# Side-chain replacements in a minibinder against phosphoglycerate mutase

The target is the 2,3-diphosphoglycerate-dependent phosphoglycerate mutase of Thiothrix.

Target sequence: MANNFTHIGLLQHGAVEAGDVFCGELETPLSKLGWKQLKQAFGRSGADWDAVITSPRMQCAAFAEWFSQKHDLPLVRDERLREIHFGEWEGCTPQEVMATHPEQLAEWWVNPAQVSPPGAEGFGEFRARVLDAWMDLGRAYRGERVLVVTHAGVIRVILAHVLQMSDERLLALNIEYGALTRLRVLRDRSGEWASLLAHGCG

Starting binder sequence: GDDLAAILIAEYEAEAKTLLANTDADPMEAFRRAYYTFKEDLDIMEKNGASPESLQRHKEVFKKYWGKMLKRKLEIQKENR

Predicted structure:
């Protein structure tokens, strides 16, 4: 084992009972399909992982708890890995937002860093907390393999950081329910060295 | 003036129809083109003294075609599942 890389699997939660709505702070159970998607994303063994880290939202935490118990893995909840809060868009479908705020929705689809519906979390604050969590993962889990159960926005922010993508292009990254993205990172006194190993593996 | 606004609205509509008809185009790139063209048209119209009625007409044309593009994107996402 020559290198002290942290190996990170970023797992998007599965489909939820609330349906295809903007779901940042909204707590909703995984649907039957959502559980199936997540169980299909994994091989037959937890031996690939040393720890499970999860967003505290129930759509993430429920699977993370089940997986950690099944495979006898440590589980950590990290509030910084929760999705961006969408404010007044919470619980709305894209079609409902289109009907009432078509220009705001269009701007969000073109550049999601620019939209701040009333009551929403600012994108800059969201990005900062997600990247704080990412940096801590690289420090805390040297030489280990961690499964991170989280949300599409969080995965996009981390990928854009690793690939040095503009925040304007975040929605070019397609994150499917139950999709696994594999990264590795080495953090040392000279900085960060990170690679995308696989994206969207089911 | 409103003569220029009418031209811009007609050209926007023609381009939007072309983007919708192009099934090989990346839907996200079509959204970007449609949105930025609309914003540029509004700026040009305002600088050239377009009436509030002309500005509202362009917003209605934008909403119509952008809504069709959103519907197409959501249908493609369902087909890929």
């Amino acid at each position: 084992m020559a290198n002290n890389f942290t190996h990170i699997g970023l797992l998007q939660h599965g489909a939820v009972e609330a349906g295809d709505v903007f779901c940042g702070e909204l707590e909703t159970p995984l649907s039957k399909l959502g559980w199936k998607q997540l169980k299909q994303a994994f091989g037959r063994s937890g031996a690939d992982w040393d720890a499970v880290i999860t967003s505290p939202r129930m759509q993430c935490a429920a699977f993370a708890e089940w997986f950690s118990q099944k495979h006898d893995l440590p589980l950590v909840r990290d509030e910084r890995l929760r999705e961006i809060h969408f404010g007044e868009w919470e619980g709305c479908t894209p079609q409902e937002v289109m009907a009432t705020h078509p220009e705001q929705l269009a701007e969000w689809w073109v550049n999601p860093a620019q939209v701040s519906p009333p009551g929403a979390e600012g994108f800059g604050e969201f990005r900062a907390r997600v990247l704080d969590a990412w940096m801590d993962l690289g420090r805390a889990y040297r030489g280990e393999r961690v499964l991170v159960v989280t949300h599409a926005g969080v995965i996009r922010v981390i990928l854009a950081h690793v690939l040095q993508m503009s925040d304007e292009r975040l929605l070019a990254l397609n994150i499917e329910y139950g999709a696994l993205t594999r990264l590795r990172v080495l953090r040392d006194r000279s900085g960060e060295w990170a690679s995308l190993l696989a994206h969207g593996c089911g | 003036g409103d003569d220029l606004a009418a031209i811009l609205i007609a050209e926007y509509e023609a381009e939007a129809k072309t983007l919708l008809a192009n099934t090989d185009a990346d839907p996200m790139e079509a959204f970007r083109r449609a949105y930025y063209t609309f914003k540029e048209d509004l700026d040009i119209m305002e600088k050239n003294g377009a009436s509030p009625e002309s500005l509202q007409r362009h917003k209605e044309v934008f909403k119509k075609y952008w809504g069709k593009m959103l519907k197409r994107k959501l249908e493609i996402q369902k087909e890929n599942r």

Every structure and binding effect described here is predicted by computation, not measured.

## The central contacts of helices 2 and 3

The starting binder serves as the template until a better mutant displaces it. The replacement p.Trp66Phe, in helix 3, is computed to be favorable. Tryptophan lies against target Met98, Leu105, Ala106 and Trp109, and phenylalanine keeps all but Trp109. The smaller ring may fit this nonpolar patch more comfortably in its present surroundings. This mutant becomes the template.

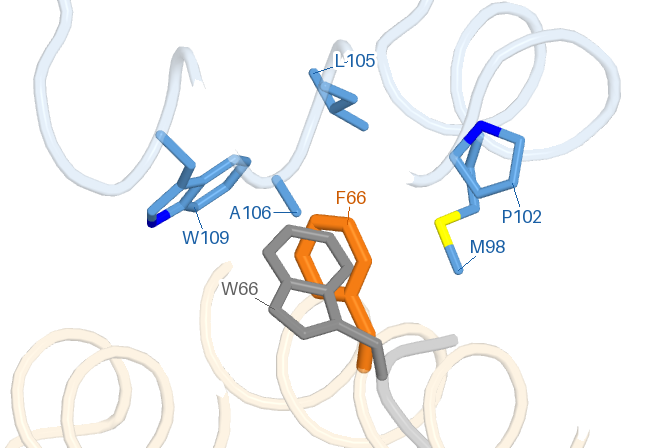
Replacement p.Trp66Phe, with the old side chain gray, the new one orange, and target Met98, Pro102, Leu105, Ala106 and Trp109 blue. Here and below, any dashes link polar atoms that lie close in one sampled model; the text counts only contacts that most of the models share.

In helix 2, p.Tyr36Val ranks worse and is set aside. Tyrosine rests on target Val110, whereas the short, branched valine finds no lasting partner. Binder Tyr35 gains a hydrogen bond and binder Lys39 a salt bridge, both to target Glu107, but these apparently do not repay the lost packing.

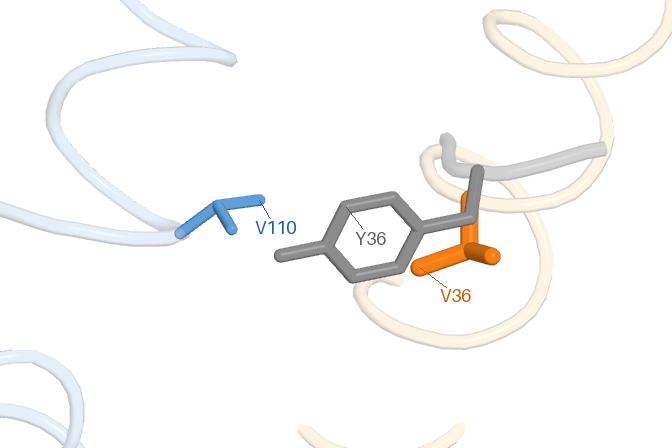
Replacement p.Tyr36Val beside target Val110.

## The margins of the interface

Mutant p.Glu40Asp, also in helix 2, ranks about level with the template, which is retained. Neither acid makes steady contact with the target, so shortening the side chain while keeping its charge plausibly matters little.

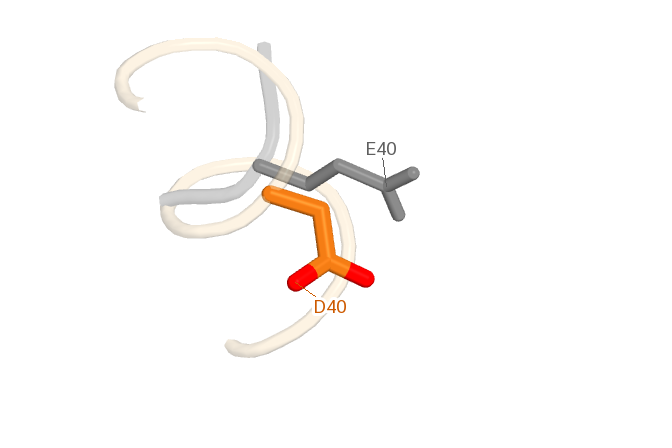
Replacement p.Glu40Asp, with no target residue near enough to draw.

At the binder's C-terminus, p.Arg81Leu is computed to be neutral and is not kept. Arginine forms a salt bridge with target Asp20 and touches target Tyr177. Leucine loses both, while binder Lys59 comes to rest against target Glu103. A salt bridge from a mobile chain end may be worth little.

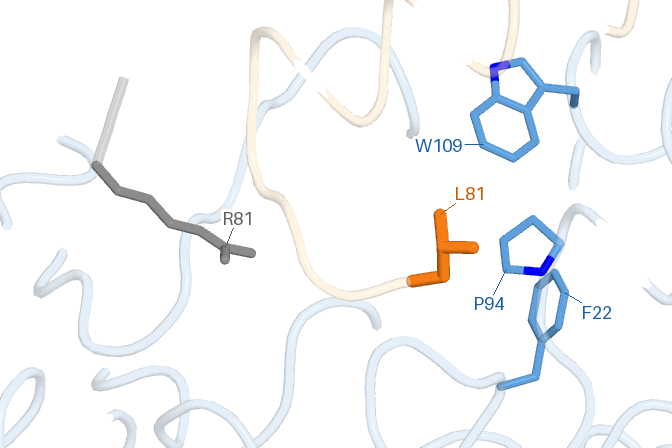
Replacement p.Arg81Leu near target Phe22, Pro94 and Trp109, with the old binder superimposed on the new pose.

The ranking is essentially unchanged by p.Lys73Gln in helix 3, and lysine stays. Both side chains lean on target Trp109, which suggests that this contact does not need the positive charge.

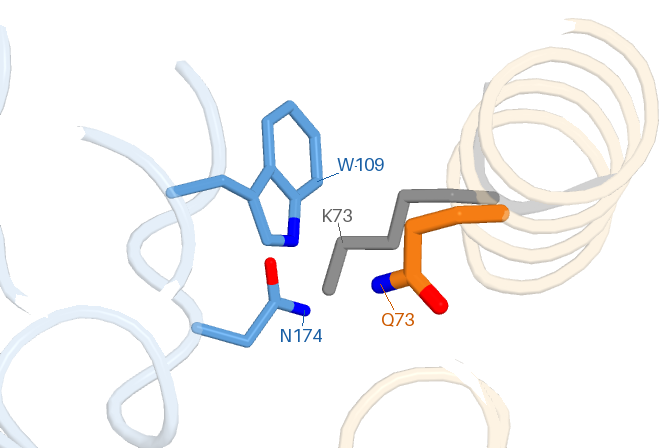
Replacement p.Lys73Gln with target Trp109 and Asn174.

## The nonpolar patch and its charged border

Mutant p.Phe66Lys ranks far worse and is dropped. Phenylalanine covers target Met98, Leu105 and Ala106, but with lysine the binder cannot be placed reliably, so its contacts are unknown. The likely cost is that of burying a charge among nonpolar side chains.

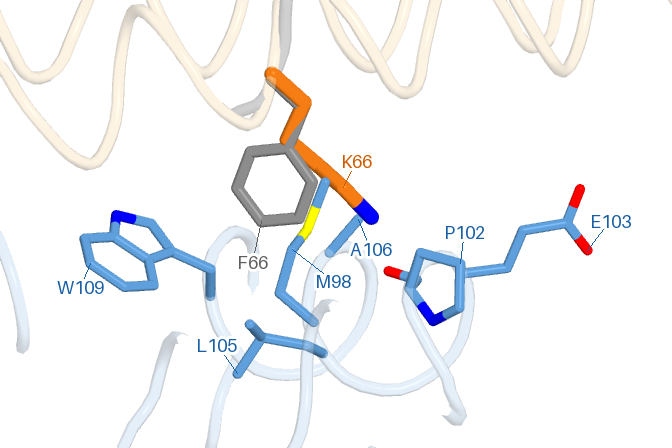
Replacement p.Phe66Lys, overlaid on the template's pose, with target Met98, Pro102, Glu103, Leu105, Ala106 and Trp109.

The charge reversal p.Arg32Glu, in helix 2, is computed to be unfavorable, so the template stands. Arginine donates a hydrogen bond to the backbone of target Val110 and lies along target Arg169 despite their like charges. An acid might seem a better neighbor for Arg169, yet the mutant yields no dependable model of the complex. Arginine's reach and hydrogen bonding may outweigh any repulsion.

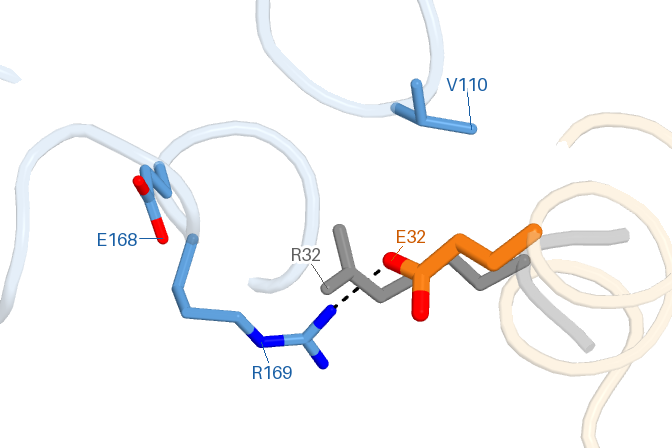
Replacement p.Arg32Glu with target Val110, Glu168 and Arg169.

Back in helix 3, p.Phe66Leu ranks worse and is not adopted. Leucine keeps target Met98 but trades Leu105 and Ala106 for Pro102, while binder Lys39 gains a salt bridge to target Glu103. Nonpolar character alone seems insufficient; a broad aromatic ring probably covers the patch better.

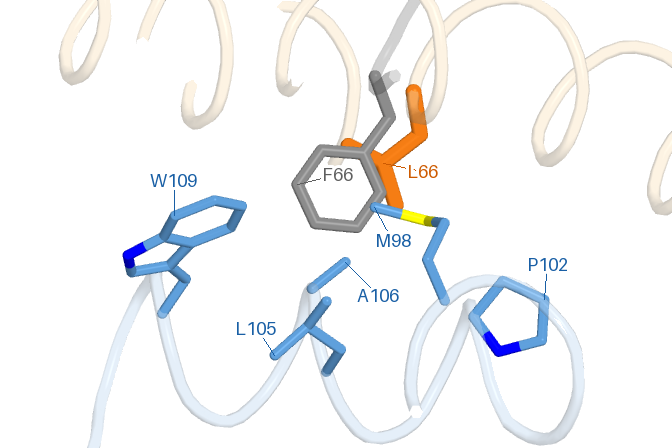
Replacement p.Phe66Leu among target Met98, Pro102, Leu105, Ala106 and Trp109.

With p.Arg32Met, the computed effect is unfavorable, and arginine remains. Methionine is long and removes the like charge beside target Arg169, but its side chain cannot donate a hydrogen bond to target Val110. The modelled placement is too uncertain to read contacts from, so it is only an inference that length without a polar tip falls short.

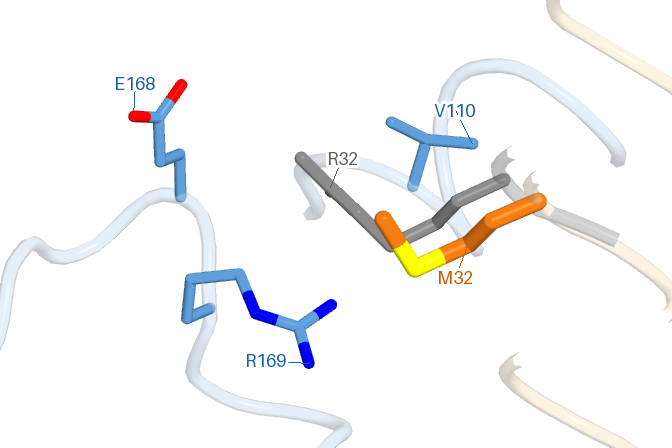
Replacement p.Arg32Met beside target Val110, Glu168 and Arg169.

Mutant p.Arg32Asp ranks far worse and is discarded. Again no trustworthy arrangement emerges. Like glutamate, aspartate cannot supply arginine's hydrogen bond, and its shorter chain may also forfeit more of the packing along target Arg169.

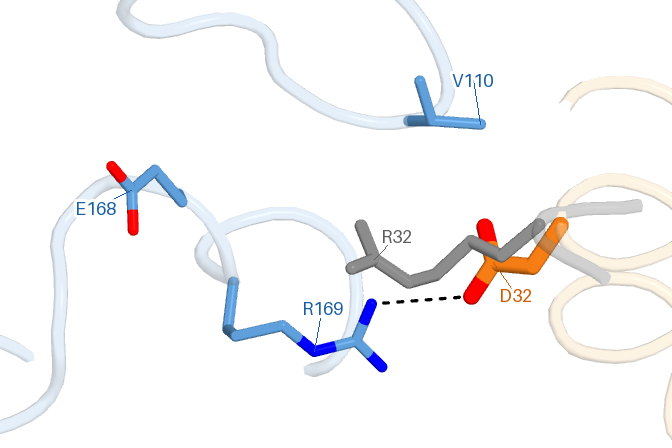
Replacement p.Arg32Asp near target Val110, Glu168 and Arg169.

## Around target Trp109 and Val110

The helix 2 replacement p.Phe31Met is computed to be strongly favorable. Phenylalanine touches target Ala106, Trp109 and Val110, and methionine only Trp109. Elsewhere, binder Phe62 gains target Glu103 and binder Leu74 gains target Pro94, while binder Phe66 loses target Leu105 and binder Lys73 loses Trp109. These exchanges do not by themselves explain so large a gain; flexible methionine may let the helices settle better than a rigid ring does. This mutant is now the template.

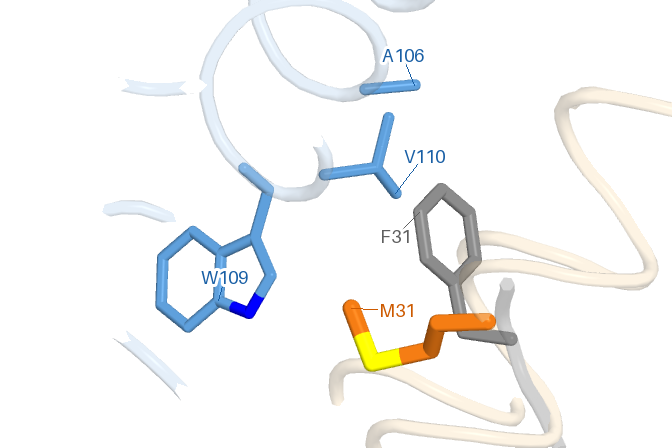
Replacement p.Phe31Met with target Ala106, Trp109 and Val110.

On this template, p.Arg32Leu ranks far worse and is rejected. Leucine still touches target Val110 but loses the backbone hydrogen bond and the packing against target Arg169. The salt bridge from binder Glu29 to Arg169 also disappears, although binder Lys73 regains target Trp109. Arginine thus appears to support a polar network that a nonpolar side chain cannot maintain.

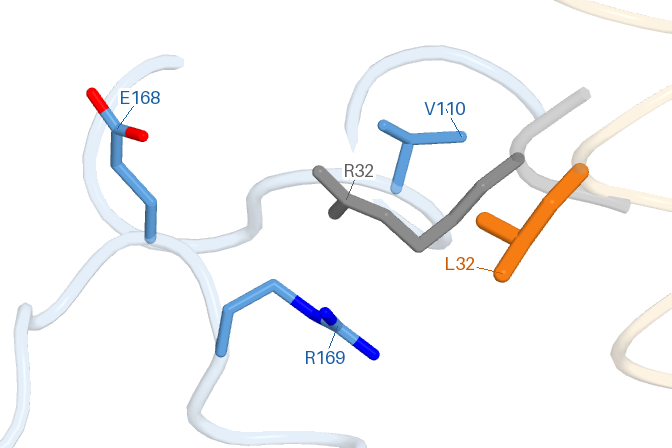
Replacement p.Arg32Leu alongside target Val110, Glu168 and Arg169.

Next door, p.Met31Val is computed to be strongly unfavorable, so methionine is kept. Valine still meets target Trp109, but helix 3 contacts shift. Binder Lys63 packs against target Met98 instead of Ala99, and binder Phe66 adds target Pro102 and Leu105. Binder Leu74 leaves target Pro94, and binder Gln77 loses a hydrogen bond to target Asn174. Position 31 may govern how the whole binder sits, with a long, unbranched chain fitting best.

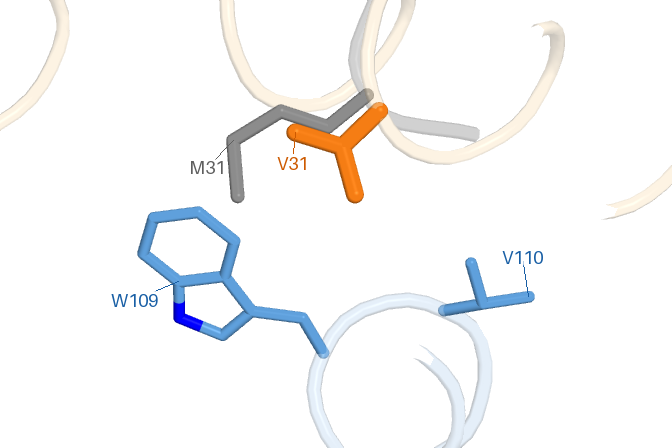
Replacement p.Met31Val beside target Trp109 and Val110.

Mutant p.Phe66Trp, which restores the starting residue, ranks better and becomes the template. Tryptophan keeps target Met98 and Ala106 and adds Trp109, although binder Gln77 loses its hydrogen bond to target Asn174. The earlier preference is reversed, and the only difference in background is binder position 31. Methionine there probably leaves room for the larger ring where phenylalanine crowds it.

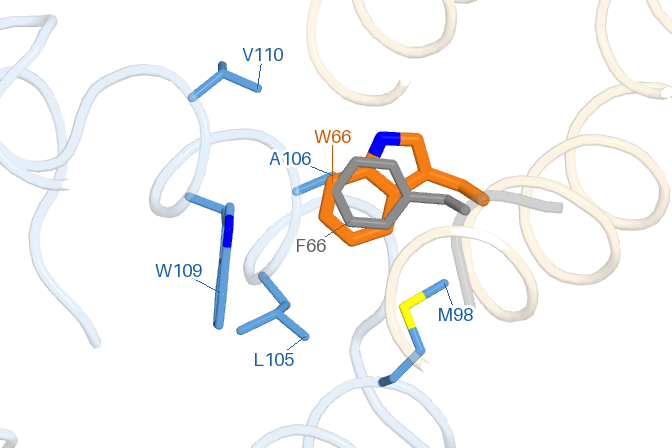
Replacement p.Phe66Trp among target Met98, Leu105, Ala106, Trp109 and Val110.

## Polar contacts at the C-terminus and on helix 3

In this background, p.Arg81Leu is again computed to be neutral, and the template is unchanged. Arginine's salt bridges to target Asp20 and Glu176 give way to leucine packing against target Phe22, Pro94 and Trp109. Either the two arrangements are worth about the same, or neither contributes much.

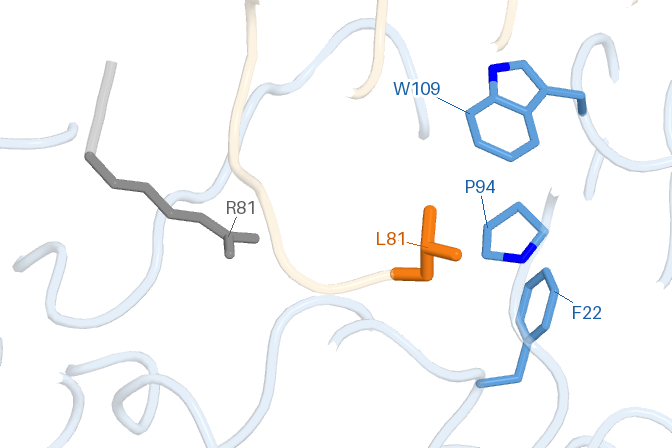
Replacement p.Arg81Leu with target Phe22, Pro94 and Trp109, the old binder being overlaid on the new pose.

In helix 3, p.Lys63Asp ranks far worse and is not carried forward. Lysine lies across target Ala99 and Pro102 and hydrogen-bonds to the Ala99 backbone; aspartate retains only Pro102. Backbone carbonyl oxygens suit a positive donor, so a short acid probably loses on both reach and charge.

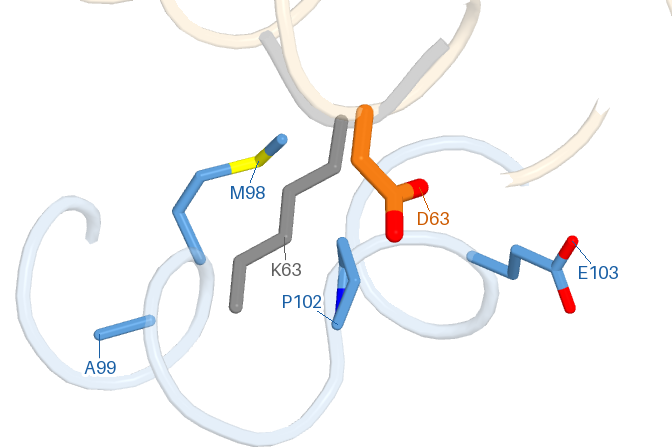
Replacement p.Lys63Asp with target Met98, Ala99, Pro102 and Glu103.

## The interface as a whole

The best design carries p.Phe31Met alone, since position 66 has returned to tryptophan. It ranks far better than the starting binder, and its interface is predicted with confidence.

Final sequence: GDDLAAILIAEYEAEAKTLLANTDADPMEAMRRAYYTFKEDLDIMEKNGASPESLQRHKEVFKKYWGKMLKRKLEIQKENR

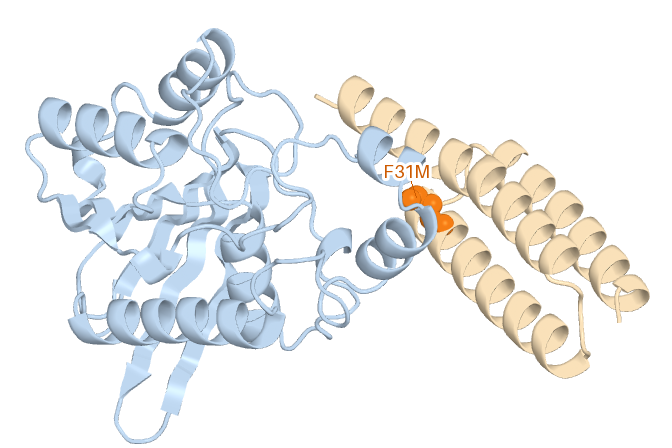
The final complex, with the target pale blue, the binder pale orange and the changed side chain, binder Met31, as orange spheres.

The predictions favor a binder that covers the target's nonpolar surface from Pro94 and Met98 to Ala106, Trp109 and Val110. Binder Met28, Tyr35, Phe62, Leu70 and Leu74 share this surface but are untested. Among the residues tried, binder position 31 does best with flexible methionine, and position 36 prefers tyrosine to valine. Position 66 calls for an aromatic ring matched to its surroundings: tryptophan with Met31, phenylalanine with Phe31.

At the border, the predictions favor long, positive side chains. Binder Lys63 reaches the backbone of target Ala99. Binder Arg32 lies against target Val110 and Arg169, and in the final model it forms a salt bridge with target Glu168 in place of its earlier backbone hydrogen bond. Binder positions 40, 73 and 81 tolerate the replacements tried.

For predicted binding, the choices to avoid in the binder are lysine or leucine at 66, valine at 31 or 36, phenylalanine at 31, aspartate at 63, and acidic or nonpolar residues at 32, however inviting the neighboring target arginine makes an acid look.